Interviewer: The target is an FAD-binding FR-type domain-containing protein from Archaea, possibly just one domain of it, and the binder is a 94-residue minibinder. Every structure and every outcome discussed here comes from computation; none was measured in a laboratory.

Target sequence: MRRLINPYFLHPVRIVKINDEAPQVKMFTFELIENEYKEEFMREYREKHKEFVEVMVPGVGEAPFSICSSFYDEKLQLCIRAVGNVTRAIHRKKVGDILWIRGPYGRGFPLEEAKKKNVLIVGGGIGLAPLRAVIRSIMSKRGEYGSVTIMYGDRTPEHLLFKKEHKEWRKYFDFLVTVDKADDKWKGCVGVVTVLFKYAKLDPKNTVAMLCGPFIMYRFVIKKLLELGFKENQIYLSLERRMRCGVGNCRHCMIGNRFVCLDGPVFSFDELLKIPRSEVPETWLP

Starting binder sequence: DDDFDDDDDDDDERLEFFFYHQYMYYMGESEDFDDEFEDFFDFFLRHKGNPEFKREVRRLVREIRRNPNITSEELLAMINRFAERFEEKLRREQ

Backbone model:
Amino acid sequence: MRRLINPYFLHPVRIVKINDEAPQVKMFTFELIENEYKEEFMREYREKHKEFVEVMVPGVGEAPFSICSSFYDEKLQLCIRAVGNVTRAIHRKKVGDILWIRGPYGRGFPLEEAKKKNVLIVGGGIGLAPLRAVIRSIMSKRGEYGSVTIMYGDRTPEHLLFKKEHKEWRKYFDFLVTVDKADDKWKGCVGVVTVLFKYAKLDPKNTVAMLCGPFIMYRFVIKKLLELGFKENQIYLSLERRMRCGVGNCRHCMIGNRFVCLDGPVFSFDELLKIPRSEVPETWLP
Amino acid sequence: DDDFDDDDDDDDERLEFFFYHQYMYYMGESEDFDDEFEDFFDFFLRHKGNPEFKREVRRLVREIRRNPNITSEELLAMINRFAERFEEKLRREQ
């Protein structure tokens, strides 16, 4: 069945699993209730590599969330940090509860363009969640990609996301992790994510870089990538934190003449360089 | 305090990295922290070429370092007061 033209048309999902991932962070697994919508949703996600959904909590509001399940999974997963009214309301839900969604929307990371190339994934904090979709999708099609390096940074060992998956990821990928503050048990790297570059073996000419995290992180990571010889069209980043409505209605997500929710949230760095510099915060780019 | 020299280009990168590390250490504690600190970092980047601004920022950094258990709320208060004072100074000089 075709989705209706009304961009706010909502569909019910049931929470079937909740995982505690870190302080104030939970991963929710959903089942789409309406079979025809489920078929269309999963086809759109798998085939067009869409990026996010809108989640509505009755009586509270709605917000956009990047999908963190693989393109090939049968159920939708979202990893949600409780920081605002909508996210805290979602965190109060239990297995069996109903939420309402619309989507999938947006442009995701360029998995098709990355085939037969090496991949660098750089995640900061909750930004690892949309990258998990990429990580698990590449794992499912591992032989279609060259070497894959994952650089991930978070505040402390307790805040590391998807800890139960890290051993599996190391089987397929070069998985490098750092924390900003160690605890008594931490034996790994300490520092911001850019410190991990000294442990990576990258081939800049044949690597696609995929970034998701705080905007401040992008400035430092992109500077380092350019120094290593990456070209602007090899670097992709998500501007998902800019989004509000997810359908171009509120215009909060505008950057120059672009809407993050319609034209992104994933952009190549060379696309962003076409936006007048005065219209992009100094924090975001070198 | 000899950590930062006025004429050293490496000094600018060390100041940028200091604030990057402060942000990453506290990010996600509240929505207000993330947004307000990013606004401050943008303000810092716009003014970092001004020698008087750099002297004042070095003072701010020393003050932050003297309080290693500073909370995210206290850090925001410090940077907001700093930015407001410097903006007022700029208005008077124009």
């Amino acid at each position: 069945m075709r989705r209706l033209i009304n961009p706010y048309f909502l569909h019910p999902v049931r929470i079937v699993k909740i995982n505690d991932e870190a302080p104030q962070v939970k991963m929710f697994t959903f089942e789409l209730i309406e079979n025809e919508y489920k078929e269309e949703f999963m086809r759109e996600y798998r085939e067009k590599h869409k990026e996010f959904v809108e989640v509505m909590v009755p009586g509270v509001g709605e917000a956009p969330f990047s999908i963190c399940s693989s393109f090939y999974d049968e159920k939708l997963q979202l990893c949600i940090r409780a920081v605002g009214n909508v996210t805290r309301a979602i965190h109060r839900k239990k297995v069996g509860d109903i939420l309402w969604i619309r989507g999938p929307y947006g442009r995701g990371f360029p998995l098709e363009e990355a085939k037969k190339k090496n991949v660098l994934i750089v995640g900061g904090g909750i930004g690892l969640a949309p990258l998990r979709a990429v990580i698990r999708s590449i794992m499912s099609k591992r032989g279609e990609y060259g070497s894959v390096t994952i650089m991930y940074g978070d505040r402390t060992p307790e805040h590391l996301l998807f800890k139960k998956e890290h051993k599996e990821w190391r089987k397929y990928f070069d998985f490098l992790v750092t924390v900003d503050k160690a605890d008594d048990k931490w034996k790994g790297c300490v520092g911001v994510v850019t410190v991990l570059f000294k442990y990576a073996k990258l081939d800049p000419k044949n690597t696609v870089a995929m970034l998701c995290g705080p905007f401040i992180m992008y400035r430092f990571v992109i500077k380092k990538l350019l120094e290593l010889g990456f070209k602007e069209n090899q670097i992709y980043l998500s501007l998902e934190r800019r989004m509000r409505c997810g359908v171009g209605n509120c215009r909060h997500c505008m950057i120059g003449n672009r809407f993050v929710c319609l034209d992104g949230p994933v952009f190549s760095f060379d696309e962003l360089l076409k936006i007048p510099r005065s219209e992009v915060p100094e924090t975001w780019l070198p | 305090d000899d950590d930062f020299d006025d004429d050293d280009d490496d000094d600018d990168e060390r100041l940028e990295f200091f604030f990057y590390h402060q942000y990453m250490y506290y990010m996600g504690e509240s929505e207000d922290f993330d947004d307000e600190f990013e606004d401050f970092f943008d303000f810092f980047l716009r003014h970092k070429g001004n020698p008087e601004f750099k002297r004042e920022v070095r003072r701010l950094v020393r003050e932050i370092r003297r309080n290693p258990n500073i909370t995210s709320e206290e850090l925001l208060a410090m940077i907001n007061r700093f930015a407001e004072r410097f903006e007022e100074k700029l208005r008077r000089e124009q």

Interviewer: Step 1 makes two changes in the binder's helix 2: E to N at position 38 and F to I at position 41. What were the old residues doing?

Designer: E38 forms a salt bridge with the target's R241, and its backbone hydrogen-bonds to the target's T283. F41 packs against the target's I216, F220 and T283. The pair is predicted to be harmful, by a clear margin, so the parent stays as it was. N38 hardly reaches T283, and I41 loses F220. Asparagine has no charge to pair with R241, which probably costs something, but the two changes can't be separated.

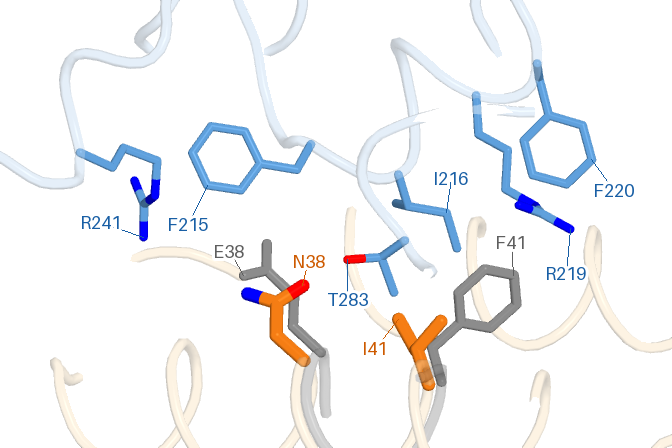
Changes E to N at position 38 and F to I at position 41, with old side chains in gray, new ones in orange and target residues, including I216, F220, R241 and T283, in blue. Each close-up shows one of several predicted models, with close polar atoms joined by dashes; the description keeps to bonds found in a majority of the models.

Interviewer: Step 2 puts K in place of Y at position 20, D in place of E at 38, and K in place of R at 46. What does the parent have there?

Designer: Y20, on helix 1, lies against the target's V192, I216, M217 and F220. E38 has its R241 salt bridge and T283 hydrogen bond, while R46 only grazes the target's E282. Together the changes are predicted to be very harmful, and the parent is kept. The model finds no dependable placement for any of the three new residues. A likely contributor is K20, which brings a positive charge to a greasy patch.

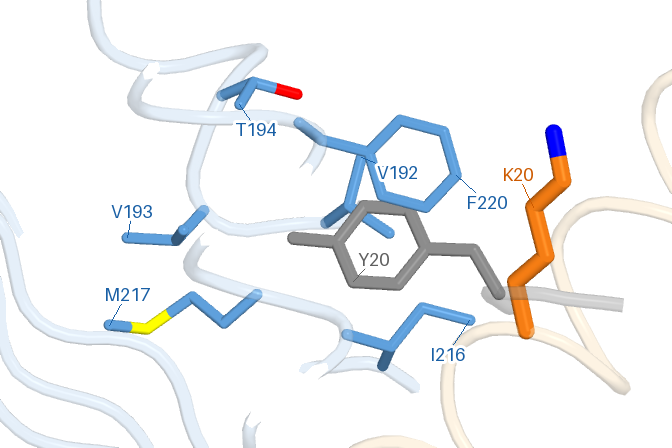
Change Y to K at position 20, shown with target residues V192, I216, M217 and F220.

Interviewer: Step 3 stays on helix 2, with E to W at position 38 and D to T at position 42. What is at stake?

Designer: E38 again holds R241 and T283. D42's side chain hydrogen-bonds to the backbone of the target's E282 and packs against that residue, while D42's own backbone hydrogen-bonds to T283. The forecast is strongly harmful, so the parent is unchanged. Neither new residue is placed reliably. Both changes remove an acid, and tryptophan is also much bulkier than glutamate; either could be the trouble.

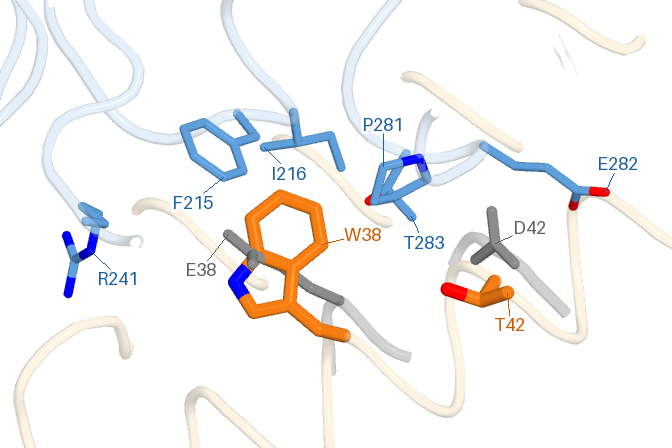
Changes E to W at position 38 and D to T at position 42, shown with target residues I216, R241, E282 and T283.

Interviewer: Step 4 changes E to D at position 29, near the end of helix 1, and E to Q at position 93, in helix 4. Do both touch the target?

Designer: Only E29 does: it packs against the target's R155 and forms a salt bridge with it. E93 makes no lasting contact. This step is predicted to be harmless, about level with the parent, which is not replaced. D29 keeps the salt bridge but not the packing. Aspartate carries the same charge on a shorter side chain, which probably explains why so little shifts.

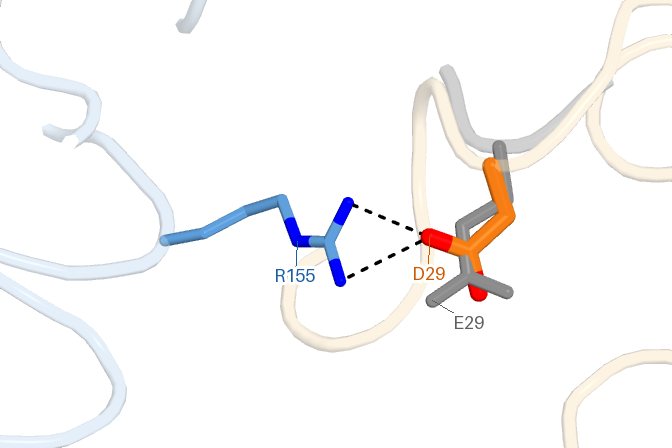
Change E to D at position 29, shown with target residue R155.

Interviewer: Step 5 swaps M to Y at position 27, on helix 1, and D to E at position 34, on helix 2. What did M27 and D34 contribute?

Designer: M27 packs against the target's P214, and D34 forms a salt bridge with the target's R81. The combination is predicted to be helpful, plainly so, and both changes carry forward into a new parent. Y27 covers G125, P214 and R241. E34 pairs with both R81 and R241, although neighboring D35 gives up its own R241 bridge. Tyrosine's broad ring and glutamate's extra length may each help; their shares are unknown.

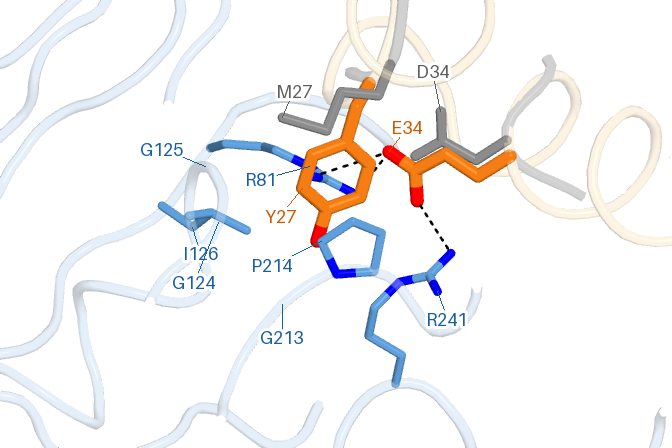
Changes M to Y at position 27 and D to E at position 34, shown with target residues R81, G125, P214 and R241.

Interviewer: Step 6 has three changes on helix 1: Y to F at position 20, Y to F at 26, and Y to P at 27. What does the new parent have at those sites?

Designer: Y20 sits on V192, I216, M217 and F220, Y26 just brushes R155, and Y27 has its contacts with G125, P214 and R241. The trio is predicted to be very harmful, and the parent holds. F20 keeps all four of Y20's contacts, while P27 loses all of Y27's and packs on R155 instead. Proline tends to break helices, so it is the likeliest culprit, though it wasn't tested alone.

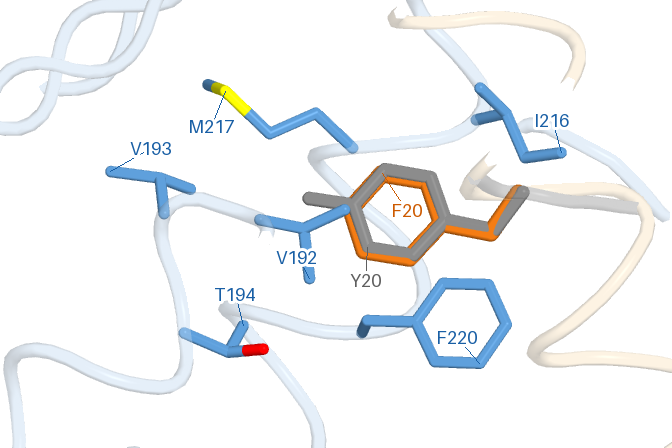
Change Y to F at position 20, shown with target residues V192, I216, M217 and F220.

Interviewer: Step 7 goes back to helix 2, with E to D at position 38 and L to A at position 45. What does L45 touch?

Designer: L45 packs against the target's R219 and E282, and E38 has its salt bridge to R241 plus the backbone hydrogen bond to T283. The result is predicted to be harmful, clearly but not drastically, and the parent stays. D38 retains the salt bridge without the hydrogen bond, and A45 loses R219. Both side chains are shorter, so lost reach is a reasonable guess.

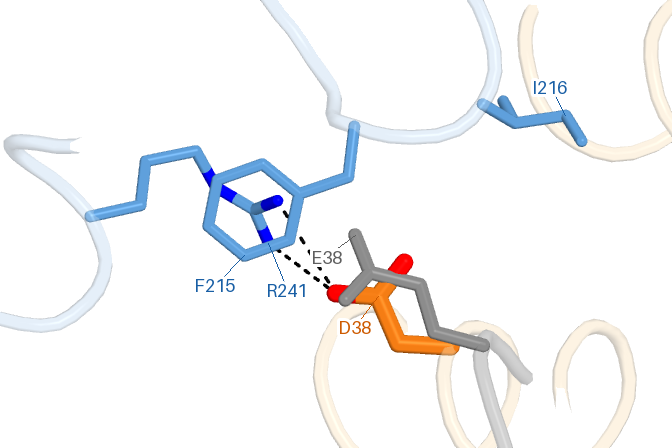
Change E to D at position 38, shown with target residues F215, I216 and R241.

Interviewer: Step 8 combines Y to L at position 20 with E to D at position 29. How does that pair fare?

Designer: Y20 starts with its four greasy neighbors, and E29 with R155. The pair is predicted to be helpful, again plainly, and becomes the new parent. L20 keeps V192, I216 and F220 but not M217, and D29 keeps its salt bridge. Nearby, Y23's side chain gains a hydrogen bond to the backbone of the target's F215, while E38 loses its R241 bridge. Because the aspartate looked neutral in step 4, on an earlier parent, the leucine is the likelier source of the gain. It is greasy and suits this patch.

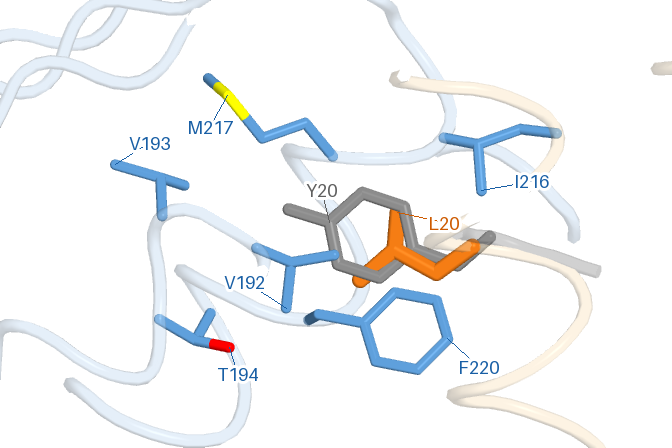
Change Y to L at position 20, shown with target residues V192, I216, M217 and F220.

Interviewer: Step 9 tries F to L at position 37 and L to F at position 45, both on helix 2. What are they next to?

Designer: F37 scarcely meets I216. L45 now packs against R219, E282 and T283. The exchange is predicted to be very harmful, so the parent remains. F45 rests on I216, R219 and T283, and Y23 loses its hydrogen bond to F215. Those contacts don't account for so large a drop; crowding by the bigger ring is only a possibility.

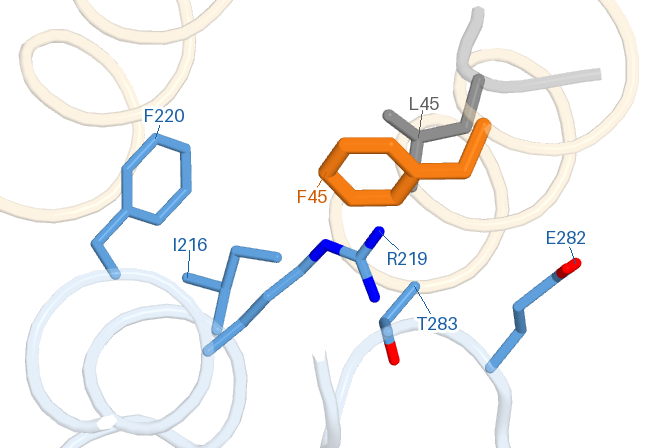
Change L to F at position 45, shown with target residues I216, R219, E282 and T283.

Interviewer: Step 10 alters helix 1 at three places: E to F at position 16, M to H at 24, and Y to L at 27. What is there beforehand?

Designer: E16 packs against F220, and M24 against P214 and M217. Y27 packs on P214 and R241 and also hydrogen-bonds to R241. The set is predicted to be very harmful, and the parent is retained. None of the new residues gets a trustworthy placement. Leucine lacks tyrosine's ring and hydroxyl, and histidine is more polar than methionine, but the blame can't be divided.

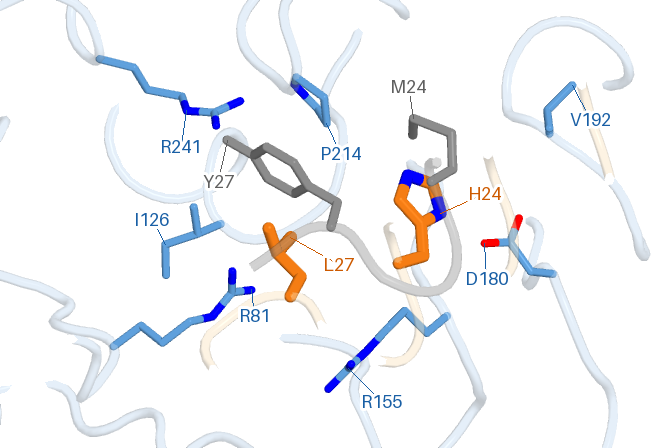
Changes M to H at position 24 and Y to L at position 27, shown with target residues V192, P214 and R241.

Interviewer: Step 11 also has three on helix 1: E to Q at position 16, F to Y at 17, and G to D at 28. And these?

Designer: E16 packs on F220, F17 on V192 and F220, and G28 barely meets R81 and V83. This set is predicted to be helpful by a plain margin, and all three changes join the parent. Q16 and Y17 keep the old packing. D28 packs on R81, and its backbone hydrogen-bonds there, while Y27's side chain now bonds to the backbone of I126 instead of to R241. Replacing flexible glycine may steady the helix, but no single change earns the credit.

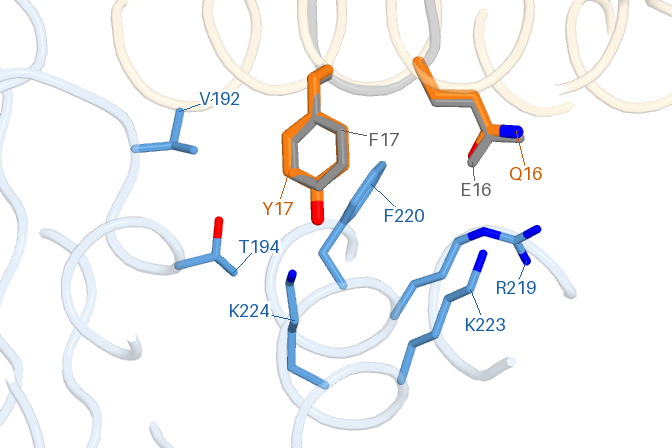
Changes E to Q at position 16 and F to Y at position 17, shown with target residues V192, R219 and F220.

Interviewer: Step 12 changes L to H at position 20 and Y to K at position 23. What would they replace?

Designer: L20 packs on V192, I216 and F220. Y23 packs on P214 and I216, and its side chain hydrogen-bonds to the backbone of F215. The outcome is predicted to be very harmful, leaving the parent in place. The model can't settle either residue. Both changes put polar or charged groups where the target is mostly greasy, a probable reason.

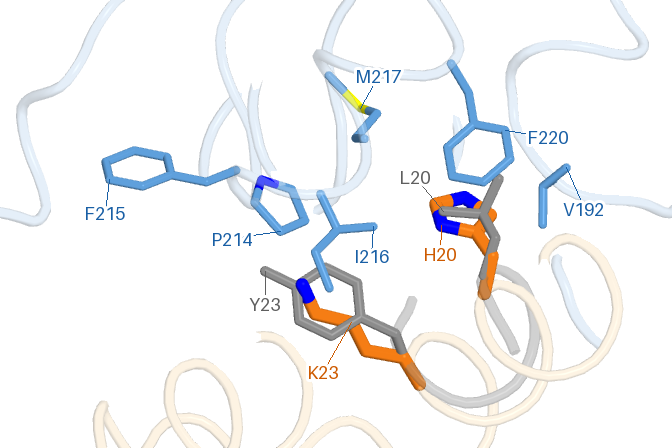
Changes L to H at position 20 and Y to K at position 23, laid onto the earlier design's pose, with target residues V192, P214, I216 and F220.

Interviewer: Step 13 pairs Y to R at position 17 with F to H at position 41, one on each helix. What do they meet?

Designer: Y17 packs on V192 and F220; F41 packs on I216, F220 and T283. This too is predicted to be very harmful, and the parent does not move. Neither replacement is placed with any certainty. Arginine's charge and histidine's polarity both seem poorly matched to these greasy neighbors.

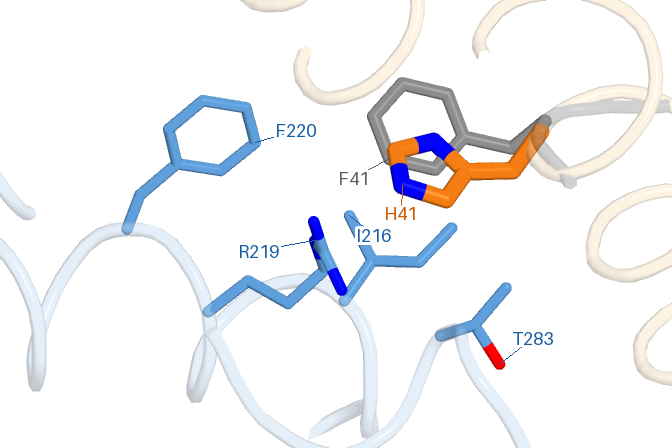
Change F to H at position 41, shown with target residues I216, F220 and T283.

Interviewer: Step 14 is Y to W at position 27 and D to A at position 28. What do the parent's residues do?

Designer: Y27 packs on P214 and R241, with its side-chain bond to I126's backbone. D28 packs on R81 and has its backbone hydrogen bond there. The pair is predicted to be harmless, roughly a tie, so the parent is not replaced. W27 packs on I126, P214 and R241, and A28 keeps both R81 contacts. Another large aromatic ring probably fills much the same role.

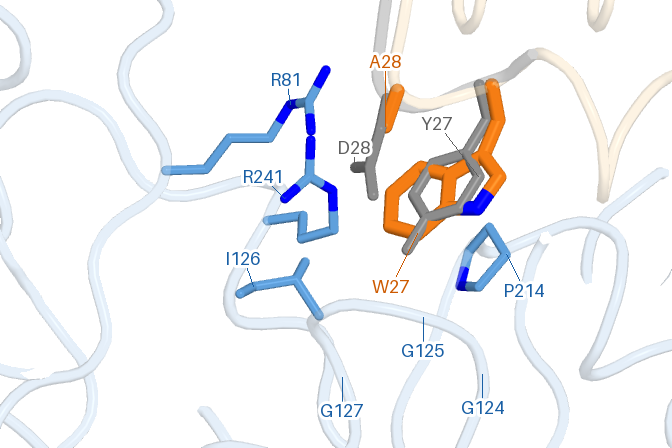
Changes Y to W at position 27 and D to A at position 28, shown with target residues R81, I126, P214 and R241.

Interviewer: Which design finishes as the best?

Designer: The parent set in step 11. It carries Q16, Y17, L20, Y27, D28, D29 and E34, and is predicted to be far better than the start.

Final binder sequence: DDDFDDDDDDDDERLQYFFLHQYMYYYDDSEDFEDEFEDFFDFFLRHKGNPEFKREVRRLVREIRRNPNITSEELLAMINRFAERFEEKLRREQ

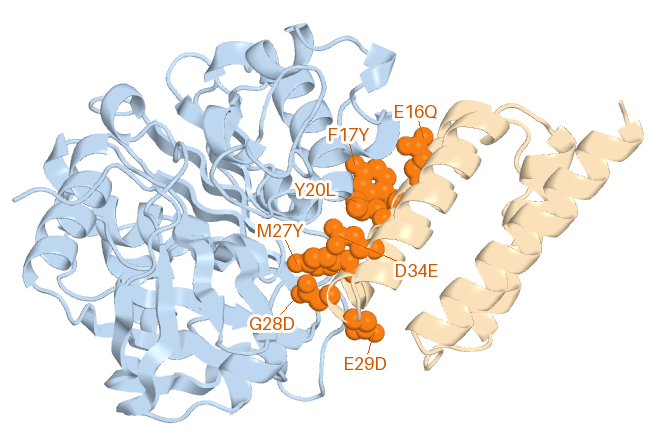
The whole final complex, with the target in pale blue, the binder in pale orange, and the side chains that differ from the start as orange spheres.

Interviewer: So what does this target want from a binder?

Designer: The predictions favor a greasy face on helix 1, set against V192, P214, I216 and F220. Leucine looks best at position 20, while lysine and histidine there both appear in failing steps. Position 17 favors an aromatic residue over arginine, and Y23 and M24 are best left alone. Position 27 favors a large aromatic: tyrosine and tryptophan do about equally well, whereas proline and leucine appear only in sets that fail.

Interviewer: And the charged and helix 2 positions?

Designer: The target's arginines favor acids nearby: D29 facing R155, and E34 facing R241. At position 28, aspartate and alanine look interchangeable, so the acid itself seems unnecessary. On helix 2, the predictions favor keeping E38, F41, D42 and L45, since every replacement tried there belongs to a losing step. Those changes always came in company, so the evidence for each residue is suggestive, not settled. Above all, avoid placing charged or strongly polar side chains against the greasy patch, or a proline within helix 1.